A lone tryptophan marks one end of this binding site, where the target's helices present a mixture of hydrocarbon and charged side chains next to a few strand and loop residues. The target is a STAS/SEC14 domain-containing protein from Hymenobacter, and the sequence used may be a single domain of it.

Target sequence: MLVANLDYLLLTHRPDLGQLVLRWTRPATSAEHRAGYALALELAEREKVTRWLIDLRSRGLAEPADFRWLMHNFRASLAAALPGTRPRLAYLVAPYHAELLNERLADEMATDALDTVAVRAFTEEQAAQAWLQAR

The starting minibinder, 65 residues long: MSFDEIVREYPGSPDFEDPLVDFLLSFFAALAGSDEKPSEASPAARAEARRFAERIKRILDEPFQ

The two are predicted to dock like this:
């Protein structure tokens, strides 16, 4: 169920899976990056969605500053919006981006004591879905 | 007016929250399968949408470290 169609982001809600799907359709500016996640957060709080599939295959990896904002500021906002849950963010990336994204995730998770929003990278959609739906 | 147009055209405007509140009212109505217009929203629904609009504005204005 498509709920928003921005120039750079398709936002789909899957209530049957308790899932929000962010399909980024092109490279986005820093402002567009924040705007897309800000709108998605409001939907996630209203609908109590804890499972996020974030498809970066057409956008590519965010600039380092935007990635740090997501890992620090946005994750804190999401944890505060859905207290007592442990939301999961599954990044879906092209294989040639996976190593760099995993390095960035390891760096940011090592310095972040807040372990209330889990983030993992995948190159296969089925594996991302299995992780999002696991207990 | 689309979400992109609102956030691109009105950052820092004193009226920024008003267009965003109307957008959110329409967005949440569509999620519920309703075609209710923002002008038809109850005061309670508008107050809720205003709370969400304030969070979006904070996110967009947040300084990066």
């Amino acid at each position: 169920m498509l709920v928003a169609n921005l120039d750079y982001l398709l936002l789909t809600h899957r209530p049957d899976l308790g899932q929000l799907v962010l399909r980024w359709t092109r490279p986005a500016t820093s402002a567009e990056h924040r705007a897309g996640y800000a709108l998605a957060l409001e939907l996630a709080e209203r609908e109590k969605v804890t499972r996020w599939l974030i498809d970066l295959r057409s956008r590519g990896l965010a600039e380092p500053a935007d990635f740090r904002w997501l890992m620090h500021n946005f994750r804190a906002s999401l944890a505060a919006a859905l207290p007592g849950t442990r939301p999961r963010l599954a990044y879906l990336v092209a294989p040639y981006h996976a190593e760099l994204l995993n390095e960035r995730l390891a760096d940011e998770m090592a310095t972040d004591a807040l372990d209330t929003v889990a983030v993992r990278a995948f190159t296969e959609e089925q594996a991302a879905q299995a992780w999002l739906q696991a207990r | 007016m689309s979400f992109d147009e609102i956030v691109r055209e009105y950052p820092g405007s004193p009226d920024f929250e008003d267009p965003l509140v109307d957008f959110l009212l329409s967005f949440f109505a569509a999620l519920a399968g309703s075609d209710e217009k923002p002008s038809e929203a109850s005061p309670a629904a508008r107050a809720e949408a205003r709370r969400f609009a304030e969070r979006i504005k904070r996110i967009l204005d947040e300084p990066f470290q």

Every structure and outcome here is computed, so even a convincing effect on binding remains a prediction with no measurement behind it.

At the start, the binder's first helix meets target L6, D7, Y8, A35 and L39. Its second covers target V3, L39, L43 and R46. Its third runs past target E45, E42 and A38 toward R34 and the tryptophan, W69.

## Variant 1: F3L

F3L is predicted to be harmful. In the binder's first helix, F3 rests against target L6, A35 and L39, an entirely nonpolar patch. With leucine there, the binder can no longer be placed reliably on the target. Leucine is hydrophobic too, which suggests that the size or flat shape of the ring matters.

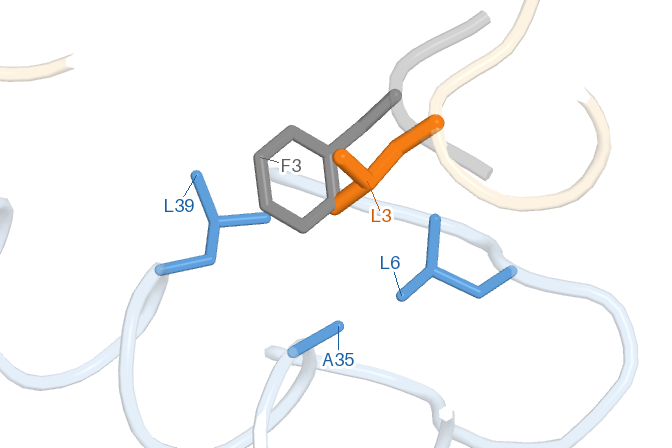
F3L beside target L6, A35 and L39, with the old side chain in gray, the new one in orange and the target's residues in blue. In every panel, a dashed line is a polar contact in that particular model; the text follows the consensus of the predictions, so the two can differ.

## Variant 2: F52L

With F52L, the binder is predicted to bind worse. F52, in the third helix, lies across target E42 and E45, whereas leucine reaches only E42. Farther away, binder F27 picks up target A4, but binder D4 loses its hold on target L6 and D7. Leucine probably gives up coverage of the glutamates while offering nothing to their charges.

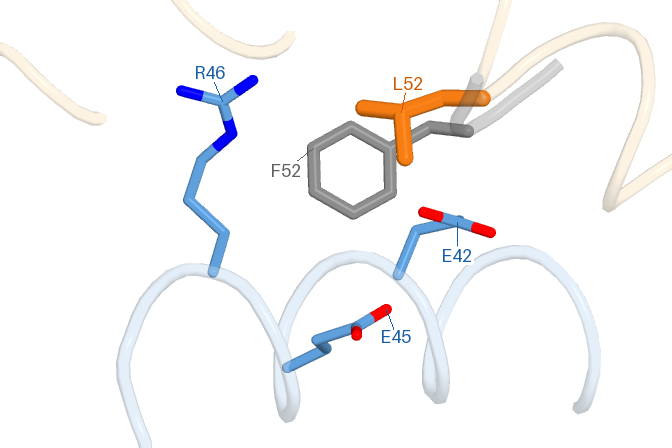
F52L with target E42, E45 and R46.

## Variant 3: I56R

I56R is expected to hurt badly. Binder I56, also in the third helix, sits against target A38 and E42, and the arginine variant has no dependable bound arrangement. A positive charge near a glutamate sounds attractive, but a spot facing a small alanine may leave too little room for a long side chain that needs water or polar partners.

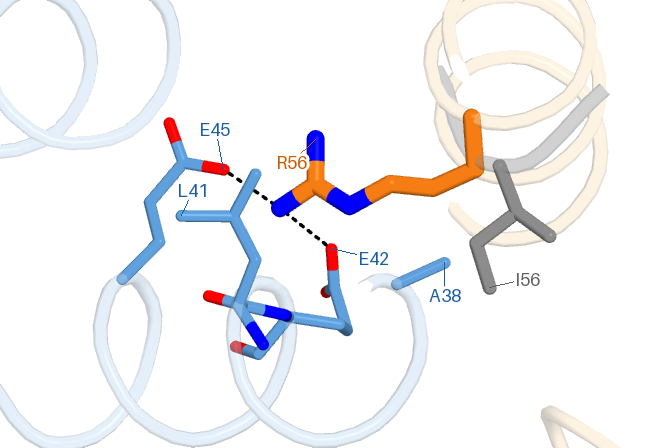
I56R among target A38, L41, E42 and E45.

## Variant 4: F3I

F3I underperforms in silico by a wide margin. The phenylalanine's fit against target L6, A35 and L39 again gives way to an uncertain placement. Isoleucine branches close to the backbone and suits a helix less well than leucine, which may add to the cost of losing the ring.

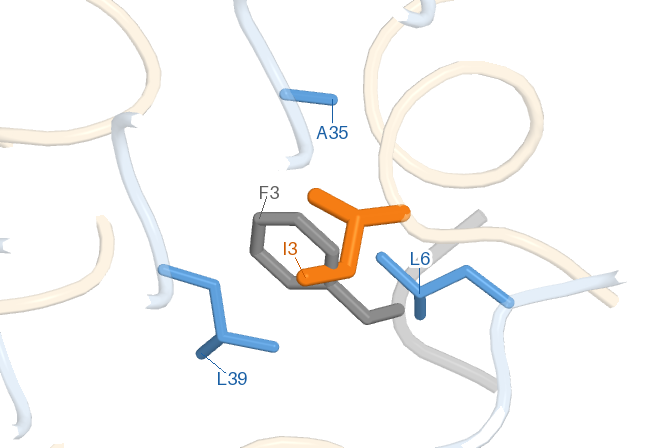
F3I next to target L6, A35 and L39.

## Variant 5: D4Y

D4Y is predicted to be severely damaging. Binder D4, in the first helix, touches target L6 and Y8 and hydrogen-bonds to Y8 and the backbone of D7. Tyrosine leaves the position of the whole binder in doubt. Its ring is plausibly too bulky for this close approach to the target's loop.

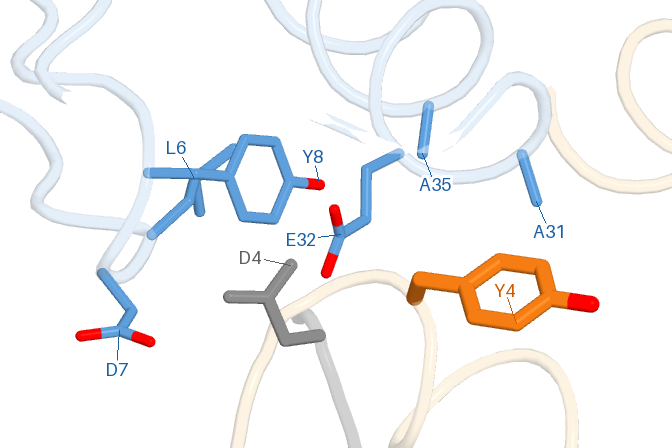
D4Y near target L6, D7, Y8 and A35.

## Variant 6: P19K

The P19K variant is predicted to bind much better, and it becomes the best design so far. Neither proline nor lysine at this position in the second helix keeps in touch with the target. The gains appear in the first helix, where binder V7 meets target A35 and binder R8 forms a salt bridge with target D7.

The effect therefore looks indirect. Proline restricts the backbone and lacks an amide hydrogen, so replacing it may let the helices settle differently, though the contacts cannot establish that.

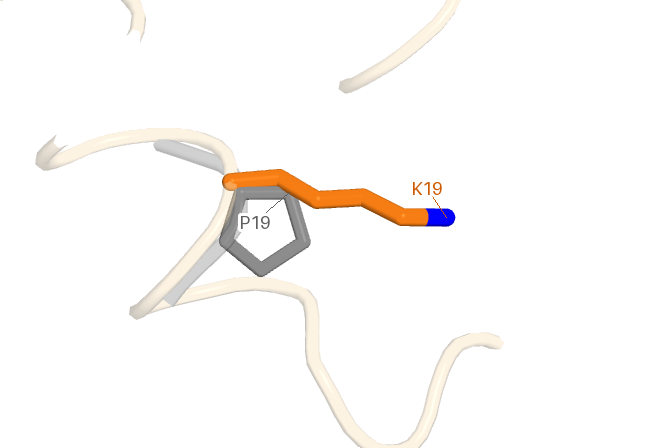
P19K, with no target residue close enough to be drawn.

## Variant 7: F3W

Added to the P19K design, F3W is expected to hurt. Tryptophan keeps phenylalanine's contacts with target L6, A35 and L39 and even donates a hydrogen bond to the backbone of A35. The contacts alone do not explain the decline. Since smaller side chains also fare worse, the patch may be matched to phenylalanine's dimensions.

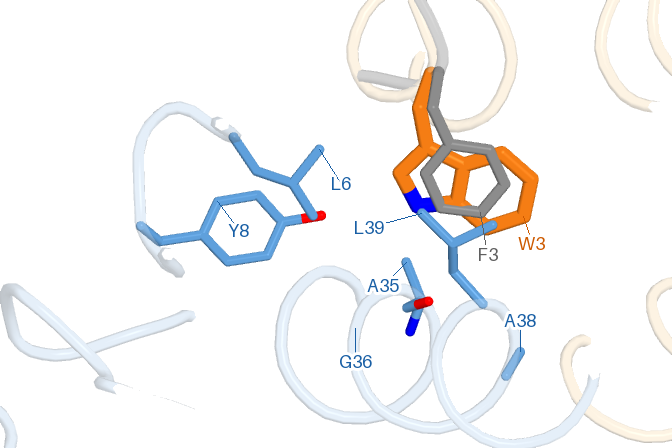
F3W with target L6, A35 and L39 among its neighbors.

## Variant 8: V7L

V7L underperforms in silico. Valine and leucine both touch target A35 from the first helix, so the extra carbon finds no new partner. Meanwhile binder L60 loses contact with target R34. The longer side chain may nudge the neighboring third helix out of position.

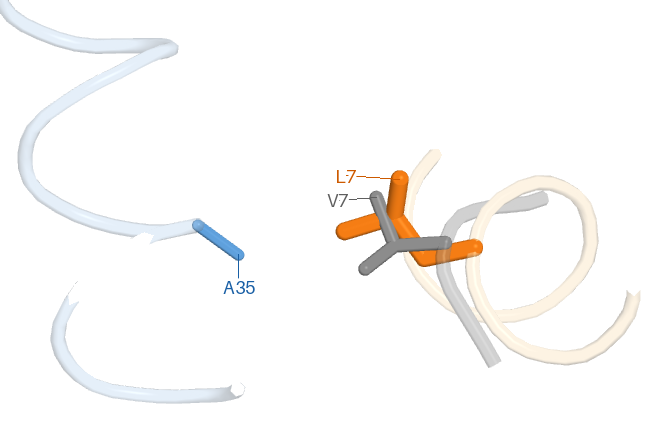
V7L facing target A35.

## Variant 9: F27L + E54R

F27L + E54R outperforms the best design so far in silico, and both edits are carried forward. In the second helix, F27 spans target V3, L39 and L43, while leucine retains only V3. Position 54, in the third helix, has no lasting target partner as either glutamate or arginine.

Binder L31 trades target V3 for M1 and E47, and binder R55 gains contact with target E42. Binder E62 leaves target N73, and binder P63 loses a backbone hydrogen bond to target R34. Repacking could be responsible, as could a more positive binder facing acidic residues, but neither edit is tested alone.

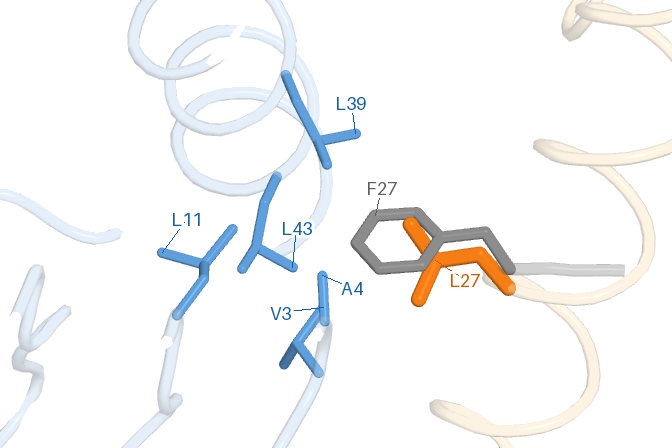
F27L with target V3, L39 and L43 among the surrounding residues.

## Variant 10: F52K

F52K is predicted to be advantageous and joins the best design so far. At this stage the phenylalanine lies against target E42, E45 and R46. Lysine gives up R46 but stays against E42, hydrogen-bonds to its backbone and forms salt bridges with both E42 and E45. Binder P63 also recovers its backbone hydrogen bond to target R34.

Compare this with leucine at the same position. The likely advantage of lysine is that its hydrocarbon stem preserves some packing while its positive tip complements the glutamates.

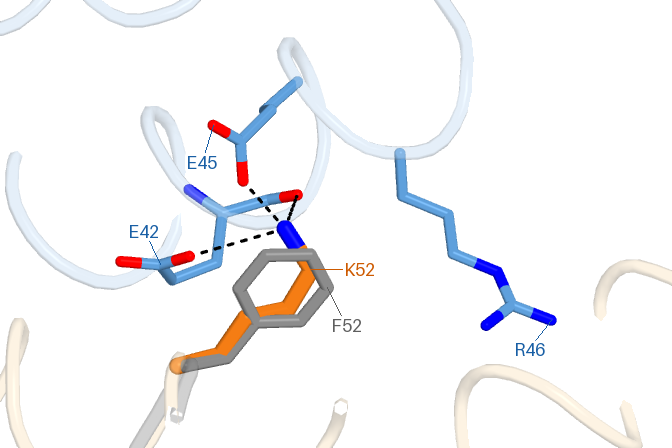
F52K alongside target E42, E45 and R46.

## Variant 11: F3H + L24F

Together, F3H + L24F are predicted to be very harmful. Histidine fails to hold the patch of target L6, A35 and L39 that F3 occupies. In the second helix, L24 only grazes target L39, whereas phenylalanine presses against L39 and E42. Binder I56 also gains target L39, but binder D4 loses target L6 and D7, and binder L31 loses target L43.

A smaller, polar ring on a nonpolar patch is a reasonable suspect, given the other edits at position 3. Crowding at position 24 could contribute too, and this variant cannot separate them.

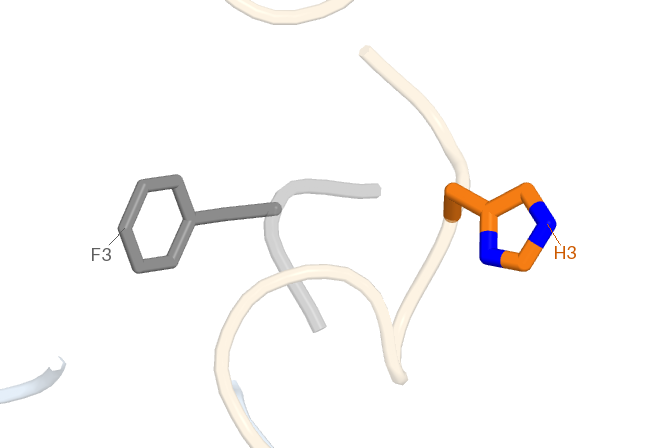
F3H, with the old binder laid onto the new pose and no target residue near enough to be drawn.

## Variant 12: L24K

L24K gives a design predicted to bind far worse. In place of leucine's glancing contact with target L39, lysine forms a salt bridge with target E42. Binder D4 and E62 gain target Y8 and N73, respectively, but binder K52 no longer lies snugly against target E42, and binder L31 loses target L43 and E47.

Binder K52 and R55 already engage that glutamate. Another charge may compete with them, or removing leucine may disturb the binder's own packing. A new salt bridge has to be weighed against what it displaces.

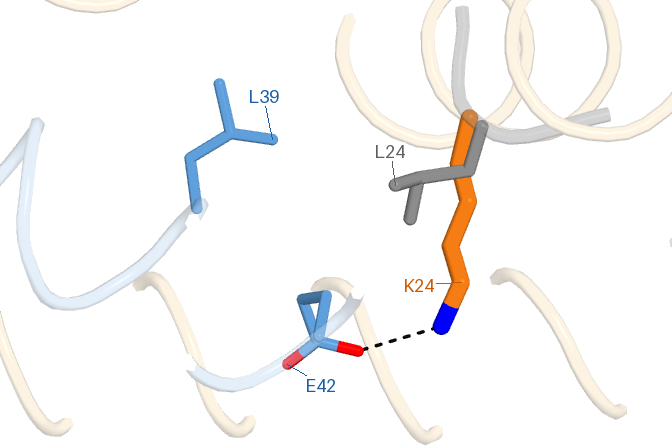
L24K close to target L39 and E42.

## Variant 13: D4S

D4S is predicted to be tolerated, with essentially no change, and is not carried forward. Serine keeps aspartate's contact with target L6 but drops the hydrogen bond to the backbone of target D7. That bond appears dispensable, so the earlier result with tyrosine more likely reflects bulk.

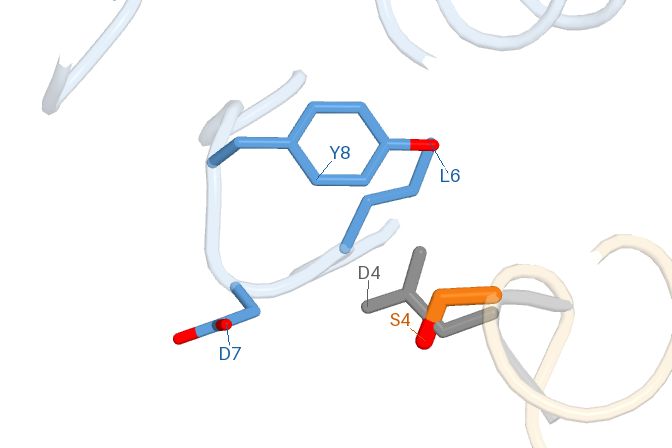
D4S beside target L6, D7 and Y8.

## Variant 14: E36R

E36R is predicted to be harmless, though it brings no benefit and is left out. This residue sits in a binder loop and does not consistently reach the target with either side chain. Adding positive charge is apparently not useful in itself.

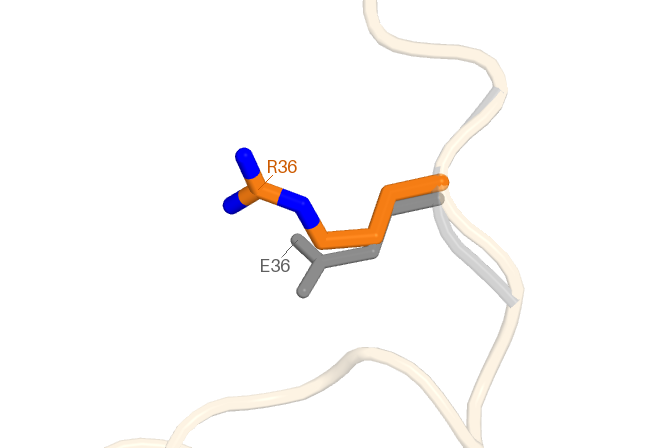
E36R, with no target residue within drawing range.

## Variant 15: D4E + E62Y

D4E + E62Y is expected neither to help nor to hurt, and neither edit is kept. Glutamate at position 4 preserves the hydrogen bond to the backbone of target D7, but it leaves target L6 and lies against D7, bringing like charges together.

In the binder's tail, E62 hydrogen-bonds to target W69 and, through its backbone, to target R34. Tyrosine keeps the backbone bond, lies against R34, W69 and N73, and hydrogen-bonds to N73 in place of W69. Binder R51 gains a salt bridge with target E45, while binder F23 loses target L39. Gains and losses may cancel, or both edits may be neutral.

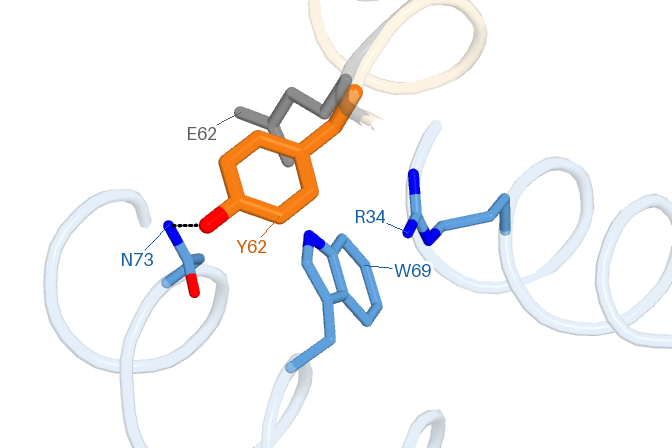
E62Y with target R34, W69 and N73.

## Variant 16: L31V

L31V performs about the same in silico, so leucine stays. From the second helix, L31 touches target M1, L43 and E47, and the shorter valine keeps M1 and E47. Reaching L43 from this position seems to matter little by itself.

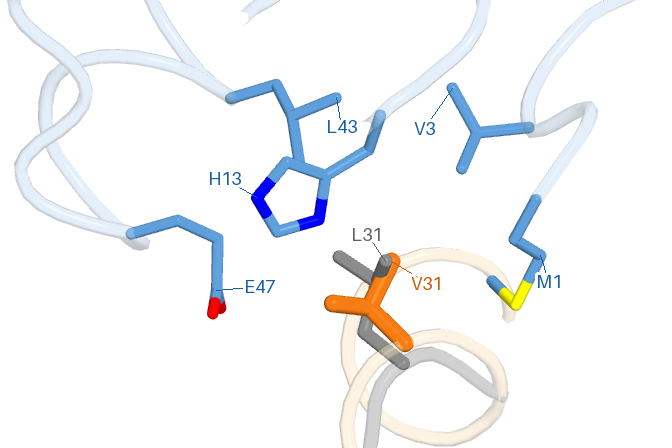
L31V near target M1, L43 and E47.

## Variant 17: F23W + F28W

The pair F23W + F28W is predicted to be damaging. Both positions are in the second helix, and the larger rings keep the same partners, target L39 for position 23 and target R46 for position 28. Binder D4 gains target Y8, and binder Q65 makes a backbone hydrogen bond to target R68.

However, binder K52 loses its salt bridge with target E42, and binder R55 sits less closely against that glutamate. Added bulk may shift the third helix, although neither tryptophan can be singled out.

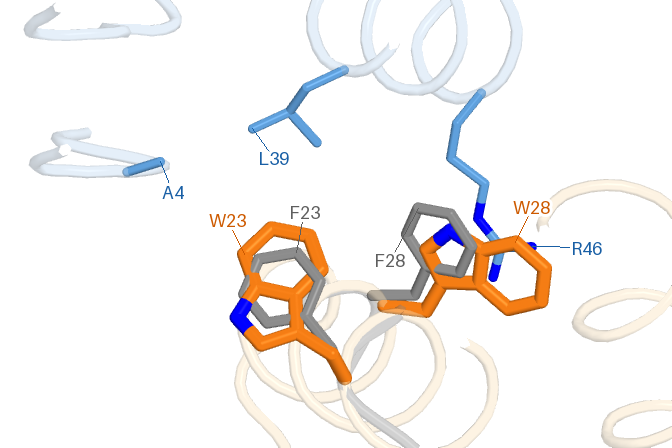
F23W + F28W with target A4, L39 and R46.

## Variant 18: K52Y

With K52Y, binding is predicted to be worse. Tyrosine lies against target E42 and E45 but forfeits lysine's salt bridges and its hydrogen bond to the backbone of E42. Binder P63 also loses its backbone bond to target R34. Lysine now outperforms both aromatic side chains tried here, which supports the inference that charge matters at this position.

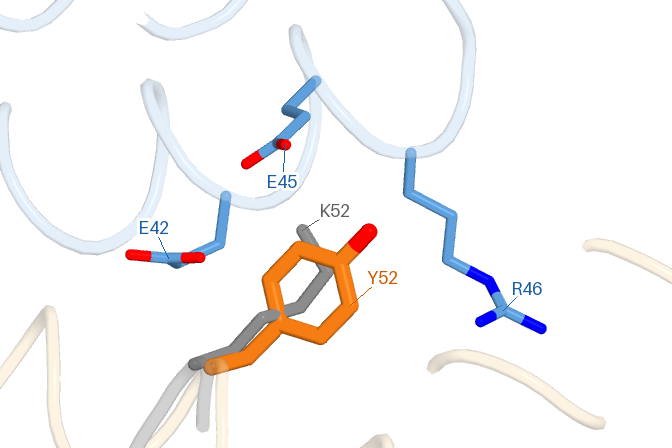
K52Y against target E42, E45 and R46.

## The overall best design

The overall best is variant 10, carrying P19K + F27L + E54R + F52K. It is predicted to bind far better than the starting design, and its interface is modelled with confidence.

Final sequence: MSFDEIVREYPGSPDFEDKLVDFLLSLFAALAGSDEKPSEASPAARAEARRKARRIKRILDEPFQ

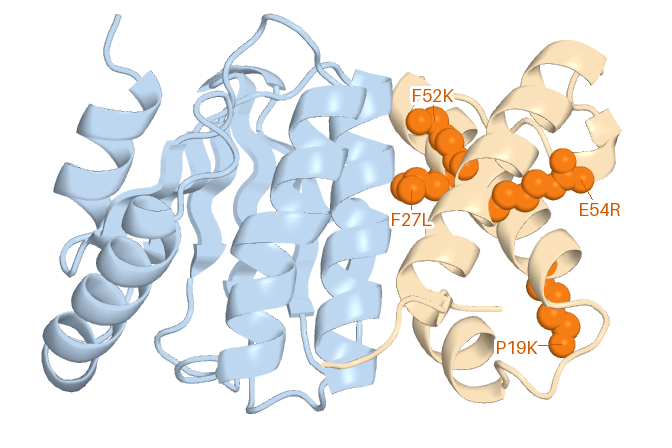
The final complex, with the target in pale blue, the binder in pale orange and the side chains that differ from the start as orange spheres.

## What this target wants from a binder

The predictions favor a closely fitted nonpolar surface. Phenylalanine is preferred at binder position 3, against target L6, A35 and L39, over leucine, isoleucine or tryptophan. Valine suits position 7 facing target A35, and isoleucine suits position 56 facing target A38. Binder F23, L27 and L31 extend the surface over target L39, V3 and M1, with valine also tolerated at 31.

Target E42 and E45 favor a positive partner at binder position 52, where lysine works alongside binder R55. Binder F28 and E48 meet target R46, and binder I59, E62 and P63 offer backbone hydrogen bonds to target R34, though the need for these contacts is not separately tested. Position 4 accepts a small polar side chain, and away from the interface, lysine is strongly favored over proline at 19.

The predictions argue against a bulky ring at binder position 4, enlarging 23 and 28 together to tryptophan, and placing lysine at 24 or arginine at 56. They reward charge at the position that reaches both glutamates, provided the nonpolar fit around it is preserved.